# Side-chain swaps in a nanobody against a MazG-like protein

The target, a MazG-like family protein from an unclassified Streptomyces: MSEQNDQSPELWSGIDELCTWVEAGQPFGGREGLLLGMLKLSEEVGEVAEAVIGATGQNQRKGVTHTWDDVQAELCDVVITALVALRMLTPDTQEVFTRHLARVMERSLGPSAVVHPQDLPTPRGVGEVR

The starting nanobody (VHH): DVQLVESGGGLVQAGGSLGLSCAASGTIHRLSIMGWYRQAPGKQREMVATSIADVATEYADSAKGRFTISRDNAKNTVYLQMNSLKPEDTAVYYCNYRYLDKGWKLLYYWGQGTQVTVSS

Folding the sequences together gives this model.
């Protein structure tokens, strides 16, 4: 009974532990922890871009320097850091995130979704290809 | 791993100005927070001004309009220009560096401090 409500205990408890660790022992308030988290997030987004460039060999001077597993790891870092920052803003991180995801899904996949460009009608009288 | 050395403190008359500098050495990241804190005798250390990377600044209410923080990443140095000084500004001023690295290690360093004394 006690563990039935925590469907992803390692994810959300891990986010909580990281947030607690960043905030604990600091001589300044939670605002400074949030700012440090935001700077970390900014750096990690740059690391995703670096990993993609490295995996595709787009930097001709350096060639291929990364794997697609490296890209996956950097994306995970971005997600983790964003969730820690969200946890600094609300104790209800899982609820806020999942509710927001549901809103995004409704806008993109639900009955009121934006019409996908390939679903737009072809103008009448124009030569049509399927 | 990071060392911070403050300079520029001294004795100044009320209404006067002082410029503090803090030179950082070691592994210094641009996406870090550097700032100035101060501690008067018998008081807790308090924030005076911070530079959030090189893109934003924050000031304590007591410093707004009188103090200006700036940061020179080429020299790894942060400055505090203090104008219109008051006896209440008398304190030891400390430089601080904070960085949260990729591995979630909090790098957090203080300098040794520089004394600022404002006579009435």
């Amino acid at each position: 009974m006690s563990e039935q409500n925590d469907q992803s205990p390692e994810l959300w408890s891990g986010i909580d532990e990281l947030c607690t660790w960043v905030e604990a022992g600091q001589p300044f308030g939670g605002r400074e922890g949030l700012l440090l988290g935001m700077l970390k997030l900014s750096e990690e987004v740059g690391e995703v871009a670096e990993a993609v460039i490295g995996a595709t060999g787009q930097n001709q001077r350096k060639g291929v320097t990364h794997t697609w597993d490296d890209v996956q790891a950097e994306l995970c870092d971005v997600v983790i850091t964003a969730l820690v920052a969200l946890r600094m803003l609300t104790p209800d991180t899982q609820e806020v995130f999942t509710r927001h995801l549901a809103r995004v899904m409704e806008r993109s996949l639900g009955p009121s979704a934006v019409v996908h460009p390939q679903d737009l009608p072809t103008p009448r009288g124009v030569g049509e290809v399927r | 791993d990071v060392q911070l050395v403050e300079s520029g403190g001294g004795l100044v008359q009320a209404g006067g100005s002082l410029g503090l500098s803090c030179a950082a050495s070691g592994t210094i990241h641009r996406l870090s927070i550097m700032g100035w804190y101060r501690q008067a005798p018998g008081k807790q250390r308090e924030m005076v001004a911070t530079s959030i990377a090189d893109v934003a600044t924050e000031y304590a209410d007591s410093a707004k309009g009188r103090f200006t923080i700036s940061r020179d990443n080429a020299k790894n140095t942060v400055y505090l220009q203090m104008n219109s000084l008051k006896p209440e500004d008398t304190a030891v001023y400390y430089c601080n560096y904070r960085y949260l690295d990729k591995g979630w290690k909090l790098l957090y360093y203080w300098g040794q401090g520089t004394q600022v004394t404002v006579s009435s």

The site is mostly helical. Target residues Leu18, Val22, Leu35, Leu36, Leu39 and Val84 offer hydrophobic surface, with a loop at Gln26, Pro27 and Phe28 alongside. Its charged residues include Arg31, Glu32, Lys40, Glu43, Glu47, Glu74 and Asp77.

All structures and binding outcomes here are computed, not measured. Each mutant is compared with the parent, the best design so far. Numbering is sequential along each chain, not by an antibody scheme.

## S32F

The nanobody's Ser32, in CDR1, only grazes target Leu39. With phenylalanine, the predicted effect is strongly negative. No reliable pose emerges; there may be too little room for a ring.

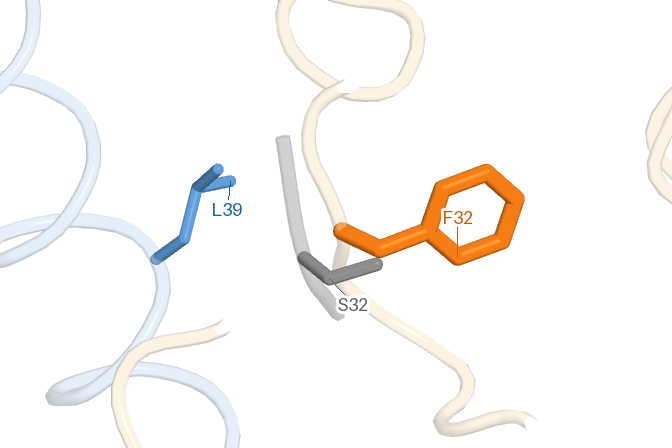
S32F beside Leu39, with the old side chain gray, the new one orange and the target blue. These views use one predicted model apiece and draw its polar contacts as dashes; only those that persist from model to model count as bonds in the text.

## R98F

Arg98, in CDR3, forms a salt bridge with target Glu32 and lies against Leu36. The phenylalanine mutant is predicted to bind more weakly. Its placement is uncertain, but a rigid ring may fit poorly where a flexible chain ran.

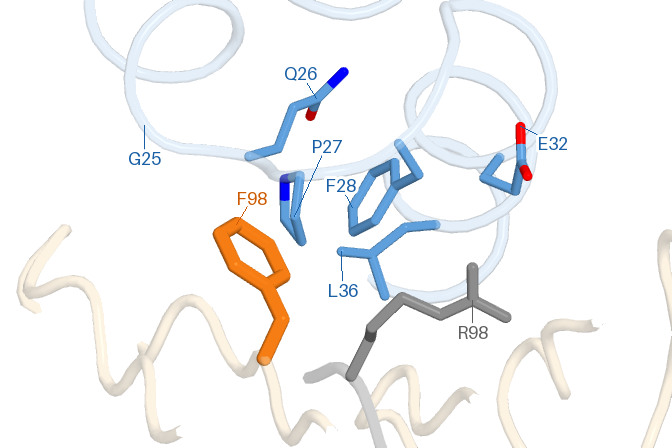
R98F with target Phe28, Glu32 and Leu36.

## I33R

Ile33, in CDR1, rests on target Leu36 and Leu39. Arginine here is predicted to be very damaging. The complex has no dependable pose, plausibly because a charge is costly to bury against leucines.

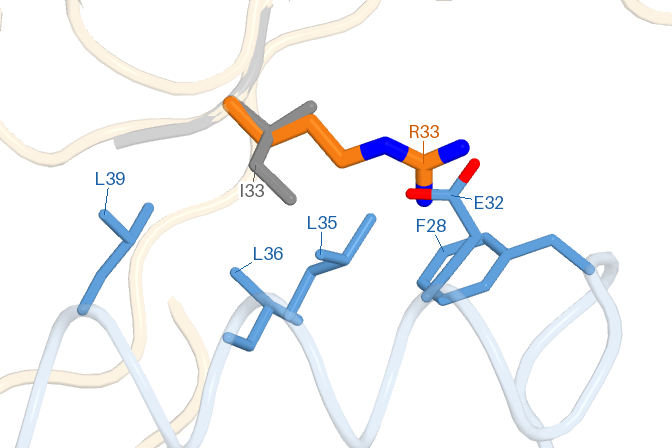
I33R laid onto the parent's pose, near target Leu35, Leu36 and Leu39.

## W104L

Trp104, in CDR3, spans target Leu18, Val22, Lys40, Thr81 and Val84. With leucine, predicted binding is far weaker and no convincing pose remains. Leucine is hydrophobic too, but probably too small to cover what the indole does.

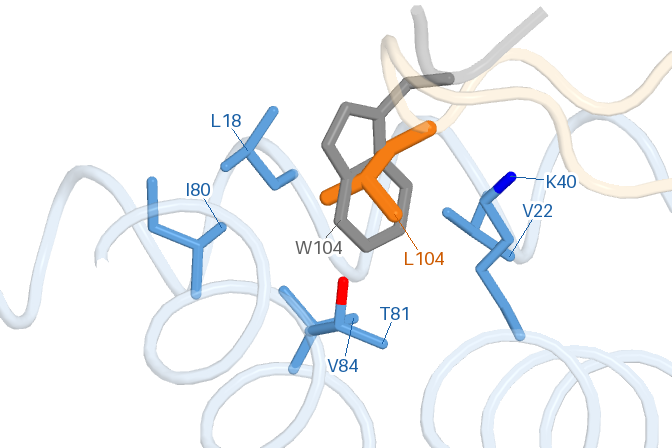
W104L among target Leu18, Val22, Lys40, Thr81 and Val84.

## Y99P

The nanobody's Tyr99 hydrogen-bonds to target Glu43. Proline has a large negative predicted effect, leaving the binding mode unresolved. It cannot donate a hydrogen bond and restricts the backbone, and either could upset CDR3.

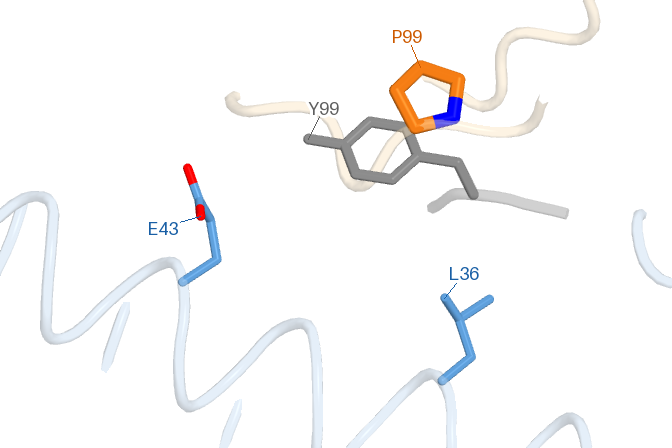
Y99P with target Leu36 and Glu43.

## Y108H

Tyr108, in CDR3, leans on target Pro27 and Phe28. Histidine is predicted to be tolerated, with essentially no change, so the parent stays. His108 keeps no persistent target contact, suggesting that this packing is dispensable in this parent.

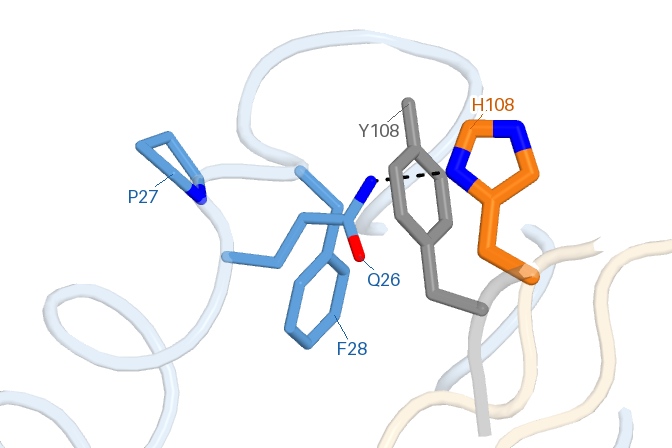
Y108H beside target Gln26, Pro27 and Phe28.

## L31P

The nanobody's Leu31, in CDR1, sits against target Glu43. The proline mutant is predicted to bind much more weakly. It cannot be placed reliably; proline's short reach or its backbone constraint could be responsible.

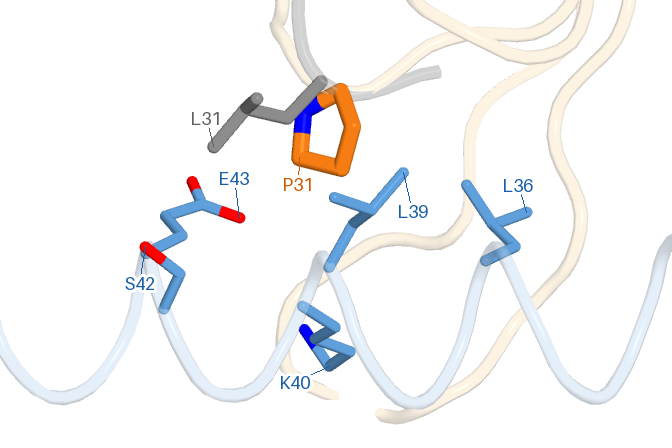
L31P near target Leu39, Ser42 and Glu43.

## R98M

This swap replaces the arginine that pairs with target Glu32 and touches Leu36. The predicted effect is positive, and R98M becomes the parent.

Met98 packs against both Glu32 and Leu36. Elsewhere, the nanobody's Tyr37 gains target Phe28 and its Ala53 gains Leu39, while Ile33 loses Leu39. The salt bridge appears expendable: methionine keeps a slender, flexible shape without bringing charge next to a leucine.

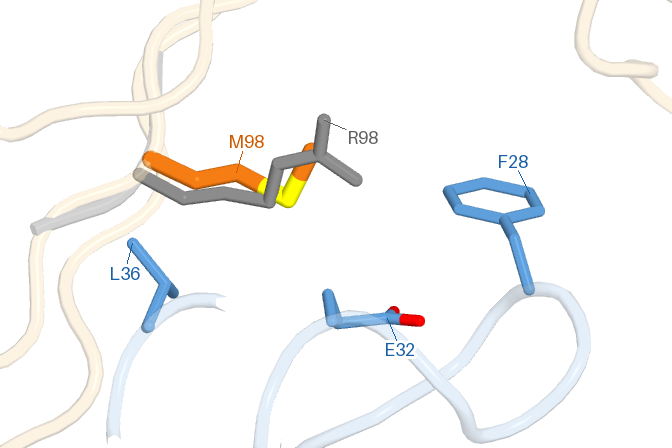
R98M with target Phe28, Glu32 and Leu36.

## L31F

In this parent, Leu31 touches target Leu39 as well as Glu43. Phenylalanine is predicted to be advantageous, and the swap is carried forward alongside R98M. Phe31 keeps those contacts and adds Ser42, so the broad ring probably covers more of the helix face.

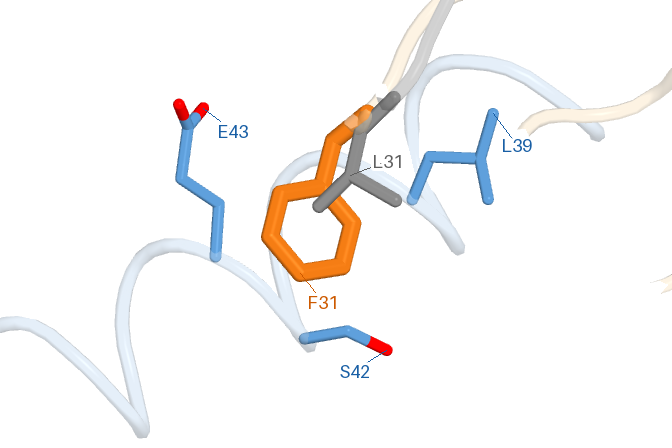
L31F against target Leu39, Ser42 and Glu43.

## M98Y

The parent's Met98 lies against target Glu32 and Leu36. The tyrosine mutant is predicted to bind more weakly.

Tyr98 retains those contacts and reaches Phe28, but the nanobody's Tyr37 and Trp110 both lose Phe28. Gains elsewhere, including a salt bridge from Lys102 to target Glu44, do not compensate. As with phenylalanine, the ring seems a poorer fit, perhaps displacing its neighbors.

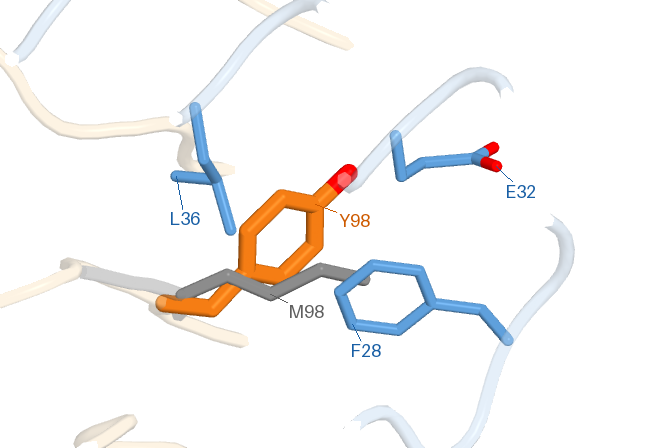
M98Y with target Phe28, Glu32 and Leu36.

## D101Y

Asp101, in CDR3, makes a backbone hydrogen bond with target Lys40. Tyrosine is predicted to be highly damaging. Tyr101 only brushes Lys40, and neighboring Lys102 loses its salt bridge to target Asp77. Aspartate may help shape the loop, so even a backbone contact can depend on the side chain.

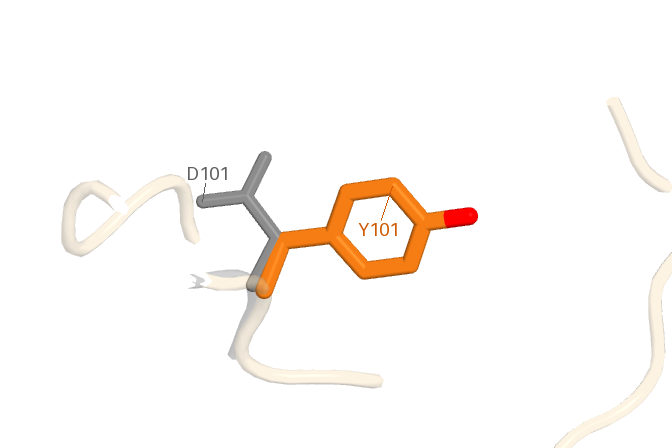
D101Y, with no target residue close enough to be drawn.

## F31I

The parent's Phe31 covers target Leu39, Ser42 and Glu43. For isoleucine, the predicted effect is sharply negative, with no trustworthy pose. Since leucine served at the start, hydrophobicity alone seems insufficient; branching next to the backbone may sit badly here.

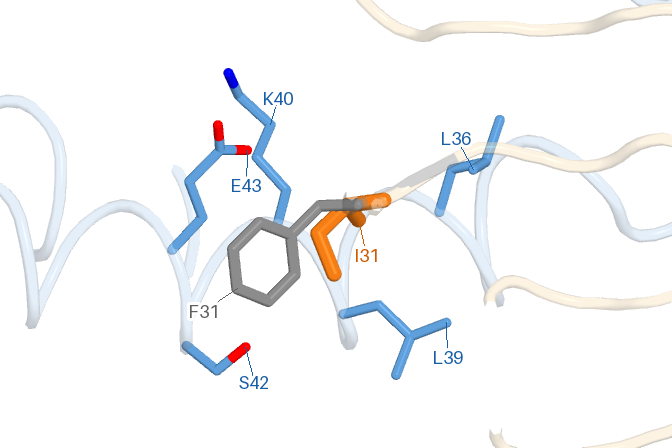
F31I near target Leu39, Ser42 and Glu43.

## S32Q

The nanobody's Ser32 now skims target Leu36 and Leu39. Predicted binding is much weaker with glutamine. Gln32 touches those leucines just as lightly, while Tyr99 loses its packing against target Glu43. The contacts explain little of so large a drop, though both this swap and S32F suggest that the position needs to stay small.

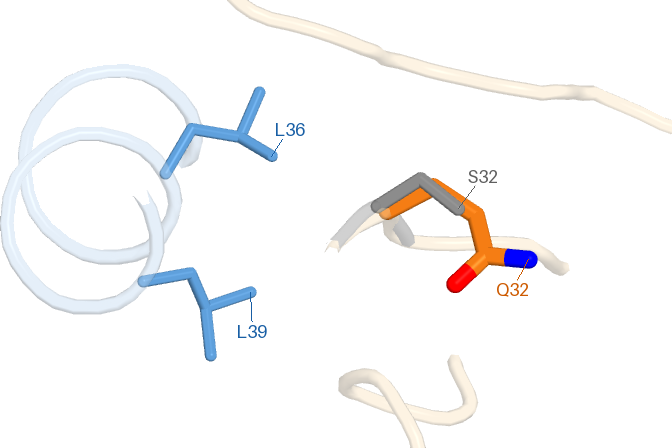
S32Q beside target Leu36 and Leu39.

## W104T

In the current parent, Trp104 contacts target Leu18, Val22, Lys40, Ile80, Thr81 and Val84, and makes a backbone hydrogen bond with Trp21. Threonine is predicted to be severely damaging. As with leucine, no credible pose is found, and the likely cause is lost bulk over a largely nonpolar surface.

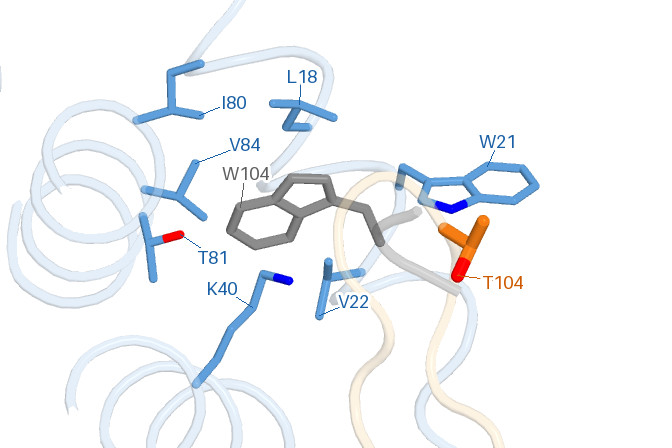
W104T laid onto the parent's pose, among target Leu18, Trp21, Val22, Lys40 and Val84.

## L100Y

Leu100, in CDR3, nestles against target Val22, Leu36 and Lys40. The tyrosine mutant is predicted to bind more tightly and becomes the parent.

Tyr100 gives up Lys40 but keeps Val22 and Leu36, and hydrogen-bonds to Gln26. Nearby, Met98 picks up target Phe28 as Tyr37 loses it, Lys102 gains a backbone hydrogen bond with Lys40, and Trp104 trades Trp21 and Ile80 for Gly37. Tyrosine plausibly suits a hydrophobic patch with a polar rim, offering a ring to one and a hydroxyl to the other.

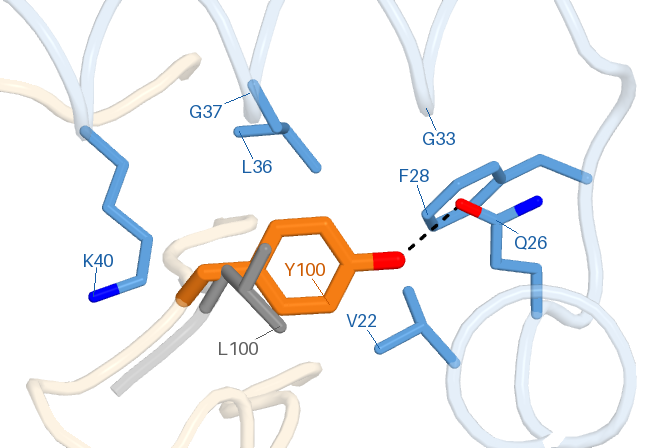
L100Y with target Val22, Gln26, Leu36 and Lys40.

## Y108V

The parent's Tyr108 still rests on target Pro27 and Phe28. With valine, the predicted effect is strongly negative, and the swap is dropped.

Val108 holds no lasting target contact, and the interface shifts. The nanobody's Ile52 and Ala53 lose target Leu39 and Met98 loses Glu32, despite new contacts from His29, Ile33 and Ile52. Histidine also left the target loop without a predicted penalty, so lost packing alone is a poor explanation. A ring may support the nanobody's own structure, although the two swaps had different parents.

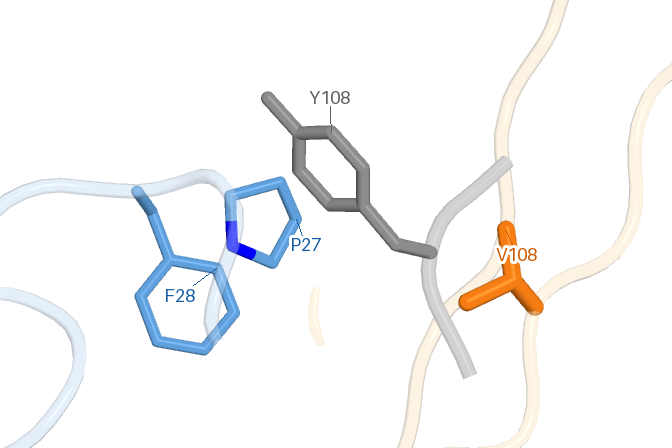
Y108V beside target Pro27 and Phe28.

## The resulting design

The best design overall is L31F/R98M/L100Y: DVQLVESGGGLVQAGGSLGLSCAASGTIHRFSIMGWYRQAPGKQREMVATSIADVATEYADSAKGRFTISRDNAKNTVYLQMNSLKPEDTAVYYCNYMYYDKGWKLLYYWGQGTQVTVSS

It is predicted to bind much more tightly than the starting nanobody, though its modelled interface carries only moderate confidence.

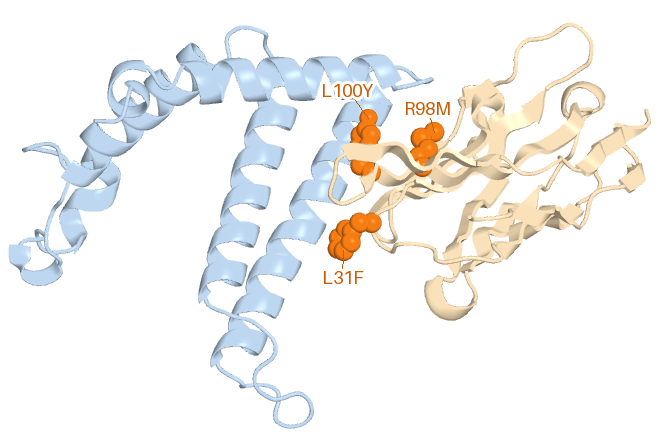
The whole final complex, target pale blue and nanobody pale orange, with the changed side chains as orange spheres.

## What this target wants

The predictions favor an interface carried mainly by CDR3. They want a large aromatic at 104, where tryptophan covers the target surface around Leu18, Val22 and Val84. Position 100 benefits from tyrosine's combination of packing and a hydrogen bond to Gln26, and 98 from a flexible, uncharged methionine against Leu36. In CDR1, they favor phenylalanine at 31, a small residue at 32 and a hydrophobe at 33.

Polar contacts complete the modelled interface. The nanobody's Tyr99 bonds to target Glu43, and Asp101 to Lys40 through a backbone hydrogen bond. Lys102 pairs with target Glu47, Glu74 and Asp77, and Glu58 with Arg31, though neither nanobody residue is tested by a swap.

The predictions argue against shrinking Trp104, enlarging Ser32, putting arginine at 33, or placing rings at 98 or 101. They also disfavor proline at 31 or 99, isoleucine at 31 and valine at 108.